# Editing a minibinder against a bacterial M15 peptidase

The target is a bacterial peptidase of the M15 family, possibly a single domain of the full protein. Its binding site is a mostly helical surface rich in methionine. Nothing here is measured in the lab: structures and binding outcomes are both computed predictions.

Target sequence: MPTRSLSDAVKELADAYSMASLAYMMTYPNAPQPFVTCVYRTTEEQLELYAQGRTKPGKILTQLKSGSKHNTKPSRAIDIAFRLAGGGLTWDKKHFINFAEIIKSMNPAVKWGGDWKKFKDYPHFEI

Starting binder, 64 residues: MNEELLKDPGFFTEEQLRLLFAEAGFPYDERQRALIRYFFRLSPRQRRIVFRHVFKKSRFRFFF

This is the structural model for those sequences.
Amino acid sequence: MPTRSLSDAVKELADAYSMASLAYMMTYPNAPQPFVTCVYRTTEEQLELYAQGRTKPGKILTQLKSGSKHNTKPSRAIDIAFRLAGGGLTWDKKHFINFAEIIKSMNPAVKWGGDWKKFKDYPHFEI
Amino acid sequence: MNEELLKDPGFFTEEQLRLLFAEAGFPYDERQRALIRYFFRLSPRQRRIVFRHVFKKSRFRFFF
């Protein structure tokens, strides 16, 4: 199972995320809270994701069969969503845009999957 | 709010943070507790970077 603990992420990325989460919640007091959905996953788990929409049913979720920044420990990537006050998660694009601006300001080395040209991955942040 | 107390966010106490968040209109609830938890995970240097960003872009006007 993929992990969701920041302790599994490279410290520089985990710190950037924590700084950005504080700044985001202060800047947007009524927005849903950042919530980590994935940090580390194995190469086998990556292969299962790659199969979706190719040899298995569902949407295509990744362009990488292997070698994802999620596949090392510590992980060089995190995926997030946003947690609503009543529970549940949202993937509304506007929250990712606002969070991405902030996390890049906290650490310019962080790259956002929403900036990719062809296959955008709004939940994804890496270092 | 005492401007001297706000000059170094690296060493804000929990009480100072609660006053700051109350003045800024944050409710006394789960959101405020989450903000305080994130703050205390950070080093003083990281806190300064966060607050510098927030105050630049901020609606934390006045009362600072």

One helical stretch of the target presents D15, S18, M19, L22, A23, M25 and M26, and another adds E101, I102, S105 and M106. Each mutant is compared with the parent sequence, meaning the best design so far. Edits always refer to the binder.

## F26A/L35Y

Q: Binder F26 rests on target M26 and P29, and binder L35 on target L22 and M25. Does F26A/L35Y make a better or a worse binder?

A: A far worse one, by prediction. A26 keeps only target P29, while Y35 leaves target L22 and hydrogen-bonds to the P34 backbone. Binder R31 also loses two hydrogen bonds. Either edit could be responsible.

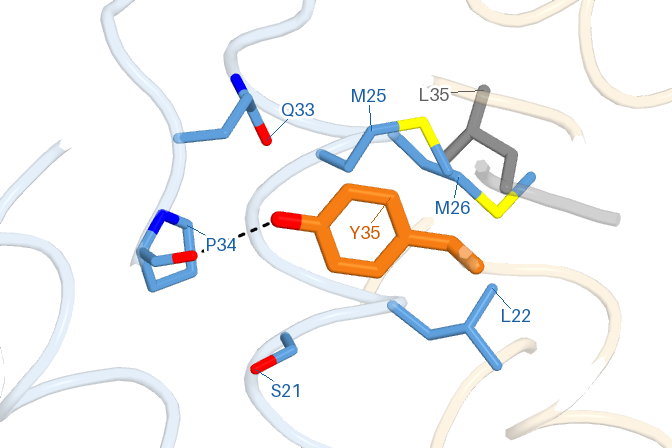
L35Y with target S21, L22, M25, M26, Q33 and P34, showing the old side chain in gray, the new in orange and the target's residues in blue. Here and below, any dashes link polar atoms that lie close in one sampled model; the text goes by what most predictions agree on, which may be fewer bonds.

## L35F/R41Q

Q: Binder L35 sits on target L22 and M25, while binder R41 grazes target L6 and S18. Does L35F/R41Q strengthen binding?

A: No, predicted binding gets much weaker. F35 adds target M26, but binder F26 loses it, and Q41 makes no lasting contact. The new ring may crowd its neighbors.

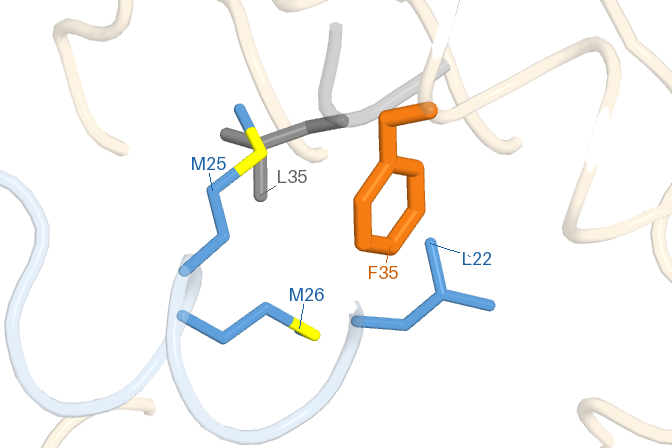
L35F beside target L22, M25 and M26.

## Y38S/L42S/H53N/V54I

Q: Binder Y38 and L42 cover the target helix around S18, binder H53 meets target I102, S105 and M106, and binder V54 meets target A23 and M26. Does Y38S/L42S/H53N/V54I bind better or worse than the parent sequence?

A: Far worse in the prediction, with no reliable binding arrangement. Three smaller, polar side chains probably remove too much packing surface.

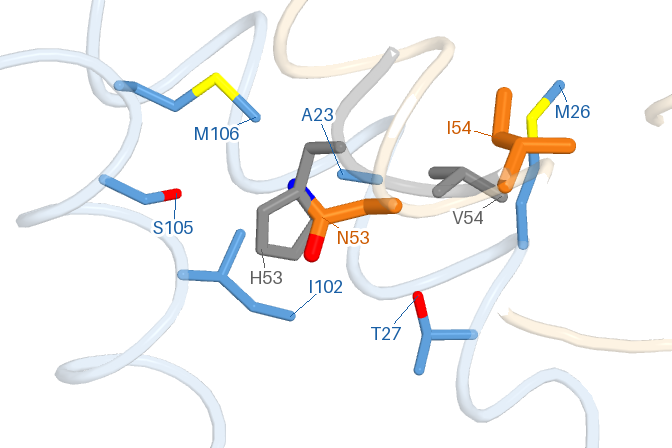
H53N and V54I with target A23, M26, I102, S105 and M106.

## A34L/L35V/L42K/V50F

Q: Binder A34 skims target M25 and Q33, while binder L35, L42 and V50 line the target helix around M19 and L22. Does A34L/L35V/L42K/V50F compromise binding?

A: Yes, predicted binding suffers badly, and the binder cannot be placed with confidence. A bulky ring at 50 or a charge at 42 may suit this greasy surface poorly.

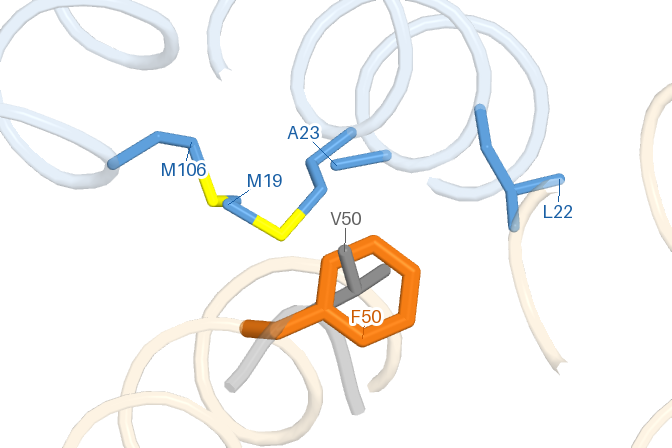
V50F among target M19, L22, A23 and M106.

## F39Q/F51W

Q: Binder F39 touches target L22, and binder F51 touches target M26. Is F39Q/F51W a better or a worse binder?

A: It is predicted to be much worse. Q39 still reaches target L22, but W51 loses steady contact, and binder H53 loses its hydrogen bond to target S105. Thinner hydrophobic coverage is a plausible cause.

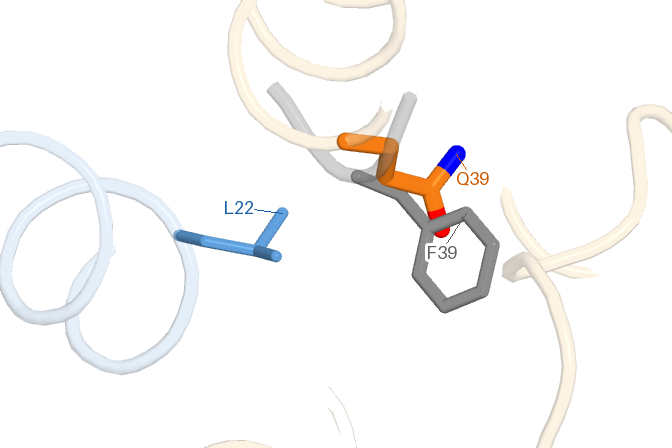
F39Q next to target L22.

## R31Q/Y38R/Q46S/F51S

Q: Binder R31 hydrogen-bonds to the target backbone around P29, and binder Q46 to target D15. Binder Y38 covers target S18, S21, L22 and M25, and binder F51 meets target M26. Does R31Q/Y38R/Q46S/F51S strengthen binding?

A: No, modelled binding weakens, and the binder shifts. Q31 finds target V36 and R38 forms a salt bridge with target D15, but S46 keeps only target M19 and S51 loses contact. The new polar pairings apparently cannot repay the losses.

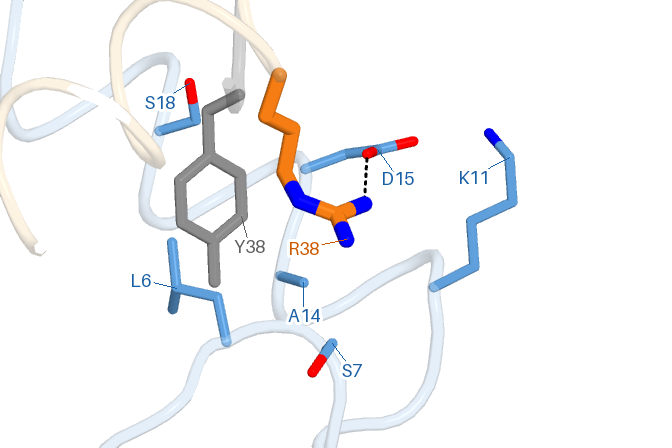
Y38R near target A14, D15 and S18, with the old binder laid onto the new pose.

## F21L/E30K/Y38R/R59G

Q: Binder F21 lies on target M26, binder Y38 spans target S18 to M25, and binder E30 and R59 only brush the target. Is F21L/E30K/Y38R/R59G better or worse than the parent sequence?

A: Worse; predicted binding drops. R38 hydrogen-bonds to target S21, L21 only grazes target M26, and K30 and G59 make no steady contact. Arginine at 38 may be too polar for this patch, though it is never tested alone.

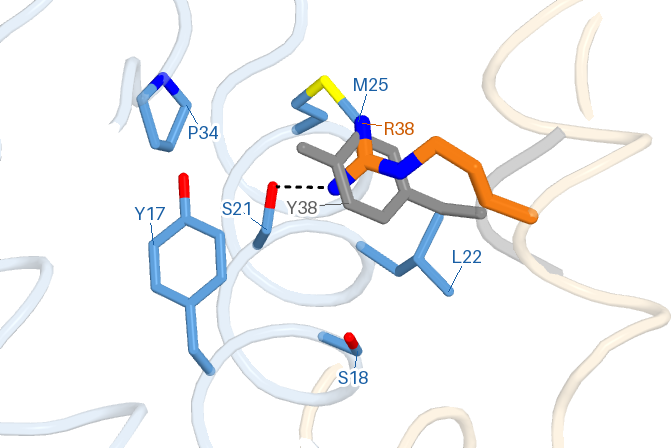
Y38R with target S18, S21, L22 and M25.

## L35Y/L42I/K57R/F60M

Q: Binder L35 and L42 line the target helix from S18 to M25, binder K57 pairs with target E101, and binder F60 meets target M26. Does L35Y/L42I/K57R/F60M compromise binding?

A: Yes, according to the prediction. R57 and M60 keep their partners, I42 loses target S18, and Y35 hydrogen-bonds to target Q33. Binder F26 again loses target M26, suggesting that a ring at 35 disturbs nearby packing.

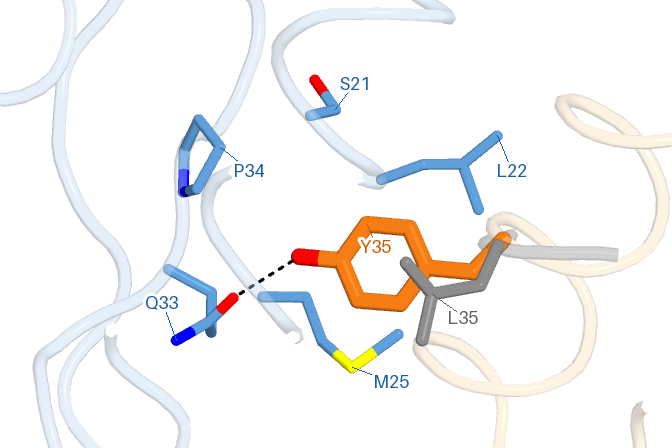
L35Y near target S21, L22, M25 and Q33, with the old binder laid onto the new pose.

## Y38I/H53F

Q: Binder Y38 covers target S18, S21, L22 and M25. Binder H53 lies against target I102 and M106 and hydrogen-bonds to S105. Does Y38I/H53F make a better or a worse binder?

A: A better one, by prediction, and it becomes the parent sequence. I38 touches only target S18, while F53 sits against target I102, S105 and M106. Phenylalanine may suit this largely nonpolar patch well enough to offset the lost hydrogen bond, although either edit could supply the gain.

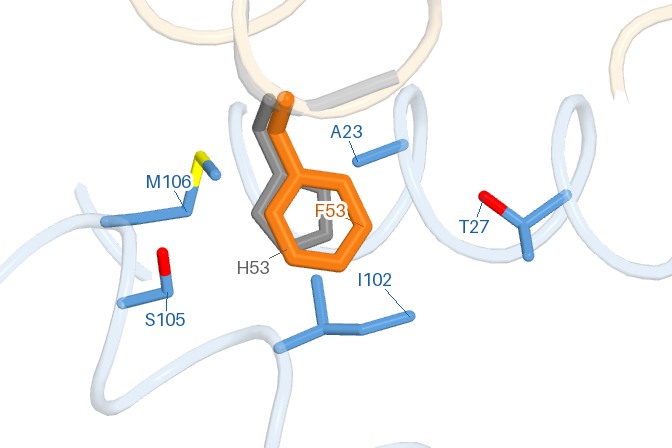
H53F against target I102, S105 and M106.

## G10T/L19E/Q46N/F51M

Q: Binder G10 and L19 make no steady contact, binder Q46 hydrogen-bonds to target D15, and binder F51 meets target M26. Does G10T/L19E/Q46N/F51M strengthen binding?

A: No, computed binding gets weaker. T10 and E19 stay off the target and M51 keeps target M26, but N46 retains only target M19. Asparagine, one carbon shorter than glutamine, probably cannot reach D15.

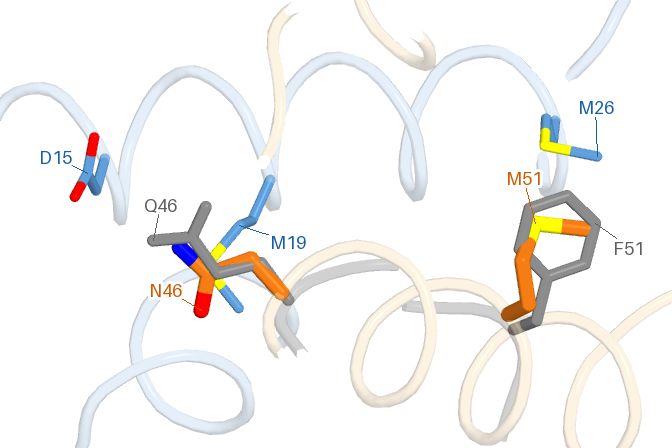
Q46N and F51M with target D15, M19 and M26.

## F21W/L35M/F39V/F53L

Q: Binder F21, L35 and F39 together cover target L22, M25 and M26, while binder F53 covers target I102, S105 and M106. Does F21W/L35M/F39V/F53L bind better or worse?

A: Neither; predicted binding is about the same, and the parent sequence stays. M35 and V39 keep their contacts, W21 adds target L22, and L53 holds only target M106. Gains and losses may cancel.

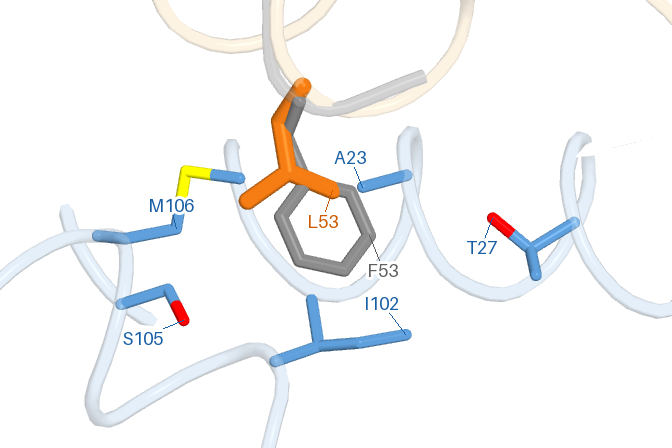
F53L beside target I102, S105 and M106.

## F21L/F26V/R31M/F39Y

Q: Binder F21 and F26 share target M26, binder R31 hydrogen-bonds to the backbone of target P29 and A31, and binder F39 meets target L22. Does F21L/F26V/R31M/F39Y compromise binding?

A: It doesn't; predicted binding strengthens, and all four edits join the parent sequence. L21 and Y39 keep their partners, V26 only skims the target, and M31 settles on target M25. Binder A24 and V50 gain target M26 and M106, respectively. The added nonpolar packing may outweigh the lost hydrogen bonds, but no single edit can take the credit.

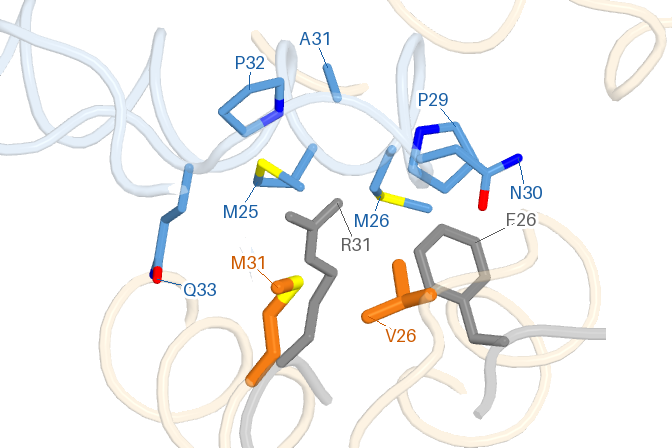
R31M and F26V near target M25, M26, P29 and A31.

## L21Y/V26L/I49Y/F51W

Q: Binder L21 and F51 touch target M26, binder V26 grazes target M25 and P29, and binder I49 bridges target M19 and M106. Is L21Y/V26L/I49Y/F51W a better or a worse binder?

A: Far worse in the prediction, which finds no dependable pose. Every edit enlarges a side chain, so overcrowding is a reasonable guess.

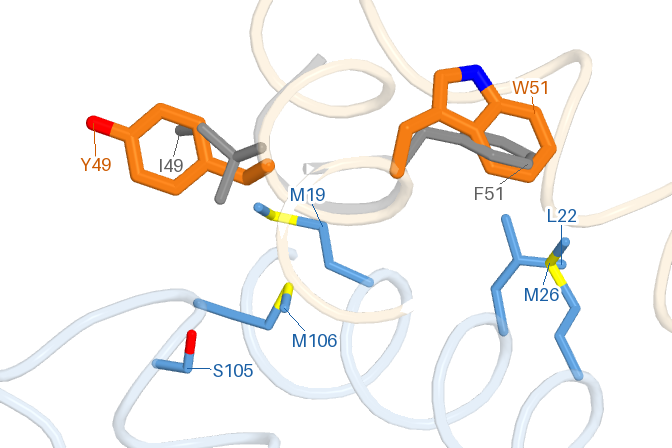
I49Y and F51W with target M19, L22, M26 and M106.

## A24G/F53L

Q: Binder A24 touches target M26, and binder F53 covers target I102, S105 and M106. Does A24G/F53L strengthen binding?

A: No, modelled binding gets much weaker. G24 loses target M26, and L53 keeps only target M106. Glycine may also loosen its helix. F53L was tolerated earlier alongside different edits, so its share of the loss is unclear.

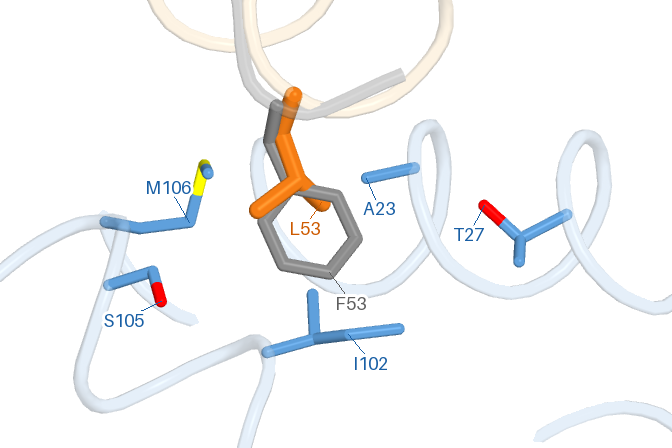
F53L with target A23, T27, I102, S105 and M106.

## R41A/K56R

Q: Neither binder R41 nor K56 steadily touches the target. Does R41A/K56R bind better or worse than the parent sequence?

A: Neither; the prediction is about the same, and the edits are not kept. Both new side chains also lack steady contacts, which likely explains the result.

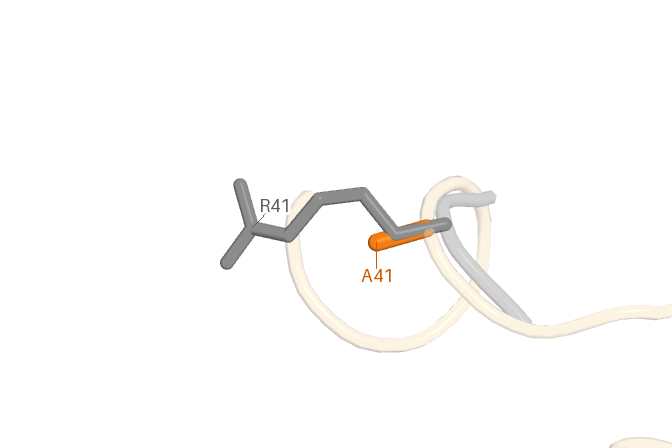
R41A, with no target residue close enough to draw.

## L35G/I49K

Q: Binder L35 rests on target L22 and M25, and binder I49 on target M19 and M106. Does L35G/I49K compromise binding?

A: No, predicted binding stays comparable, and the parent sequence is unchanged. K49 keeps both contacts, probably through its long carbon chain, and hydrogen-bonds to the backbone of target M106. G35 hardly reaches the target, but new packing by binder V26 and M31 may compensate.

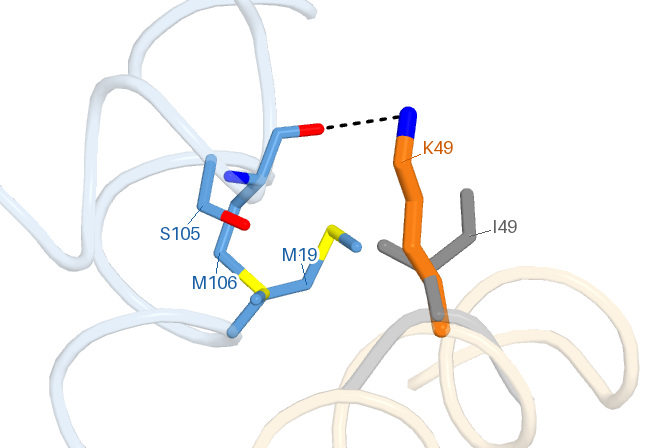
I49K beside target M19, S105 and M106.

## A24L/D29E

Q: Binder A24 sits against target M26, while binder D29 has no steady partner. Does A24L/D29E make a better or a worse binder?

A: A far worse one is predicted, with no trustworthy placement on the target. Leucine may be too large for the space alanine fills, though D29E cannot be ruled out.

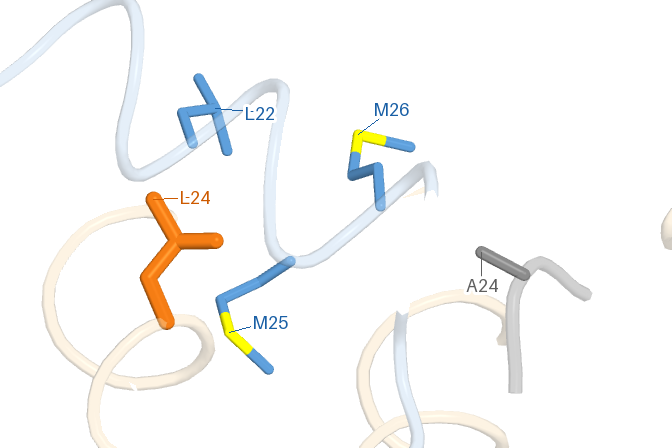
A24L near target L22, M25 and M26, with the mutant laid onto the earlier design's pose.

## Y28E/K57R

Q: Binder Y28 leans on target A85, and binder K57 forms a salt bridge with target E101. Does Y28E/K57R strengthen binding?

A: No, predicted binding gets far weaker. R57 preserves the salt bridge, while E28 loses contact. That points toward the missing tyrosine, although both mutants carrying K57R fare poorly.

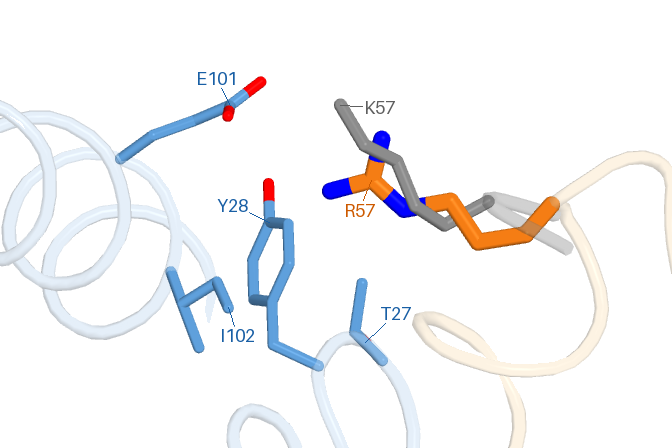
K57R with target T27, Y28, E101 and I102.

## The final design

The best design is F21L/F26V/R31M/Y38I/F39Y/H53F. It is predicted to bind better than the start, with a confidently modelled interface.

Final sequence: MNEELLKDPGFFTEEQLRLLLAEAGVPYDEMQRALIRIYFRLSPRQRRIVFRFVFKKSRFRFFF

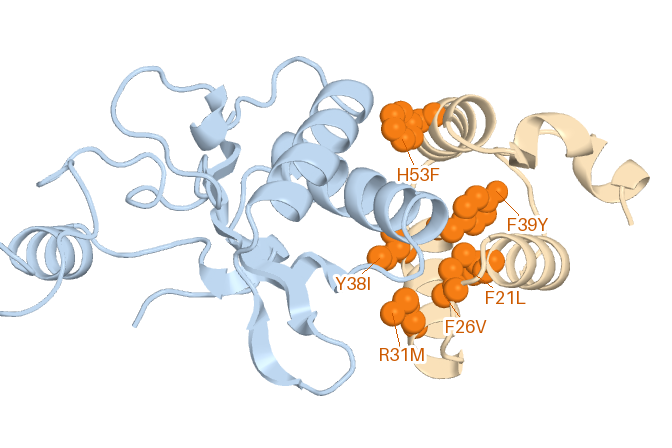
The final complex, with the target in pale blue, the binder in pale orange and side chains that differ from the start as orange spheres.

## What this target wants from a binder

The predictions favor well-fitted hydrophobic coverage of target M19, L22, M25 and M26. Binder L21, A24, M31, L35, Y39, L42, I49, V50, F51 and V54 supply it, with I38 alongside on target S18. They also favor phenylalanine at binder position 53, facing target I102 and M106.

Around this core, the favored design keeps a glutamine at 46 to reach target D15, a lysine at 57 to pair with target E101, and a tyrosine at 28 against target A85.

The predictions argue against rings at binder position 35, arginine at 38, glycine or leucine at 24, shorter side chains at 46, and extra bulk at 49 to 51. Positions 41 and 56 look more forgiving. Because every mutant combines edits, each of these preferences remains an inference.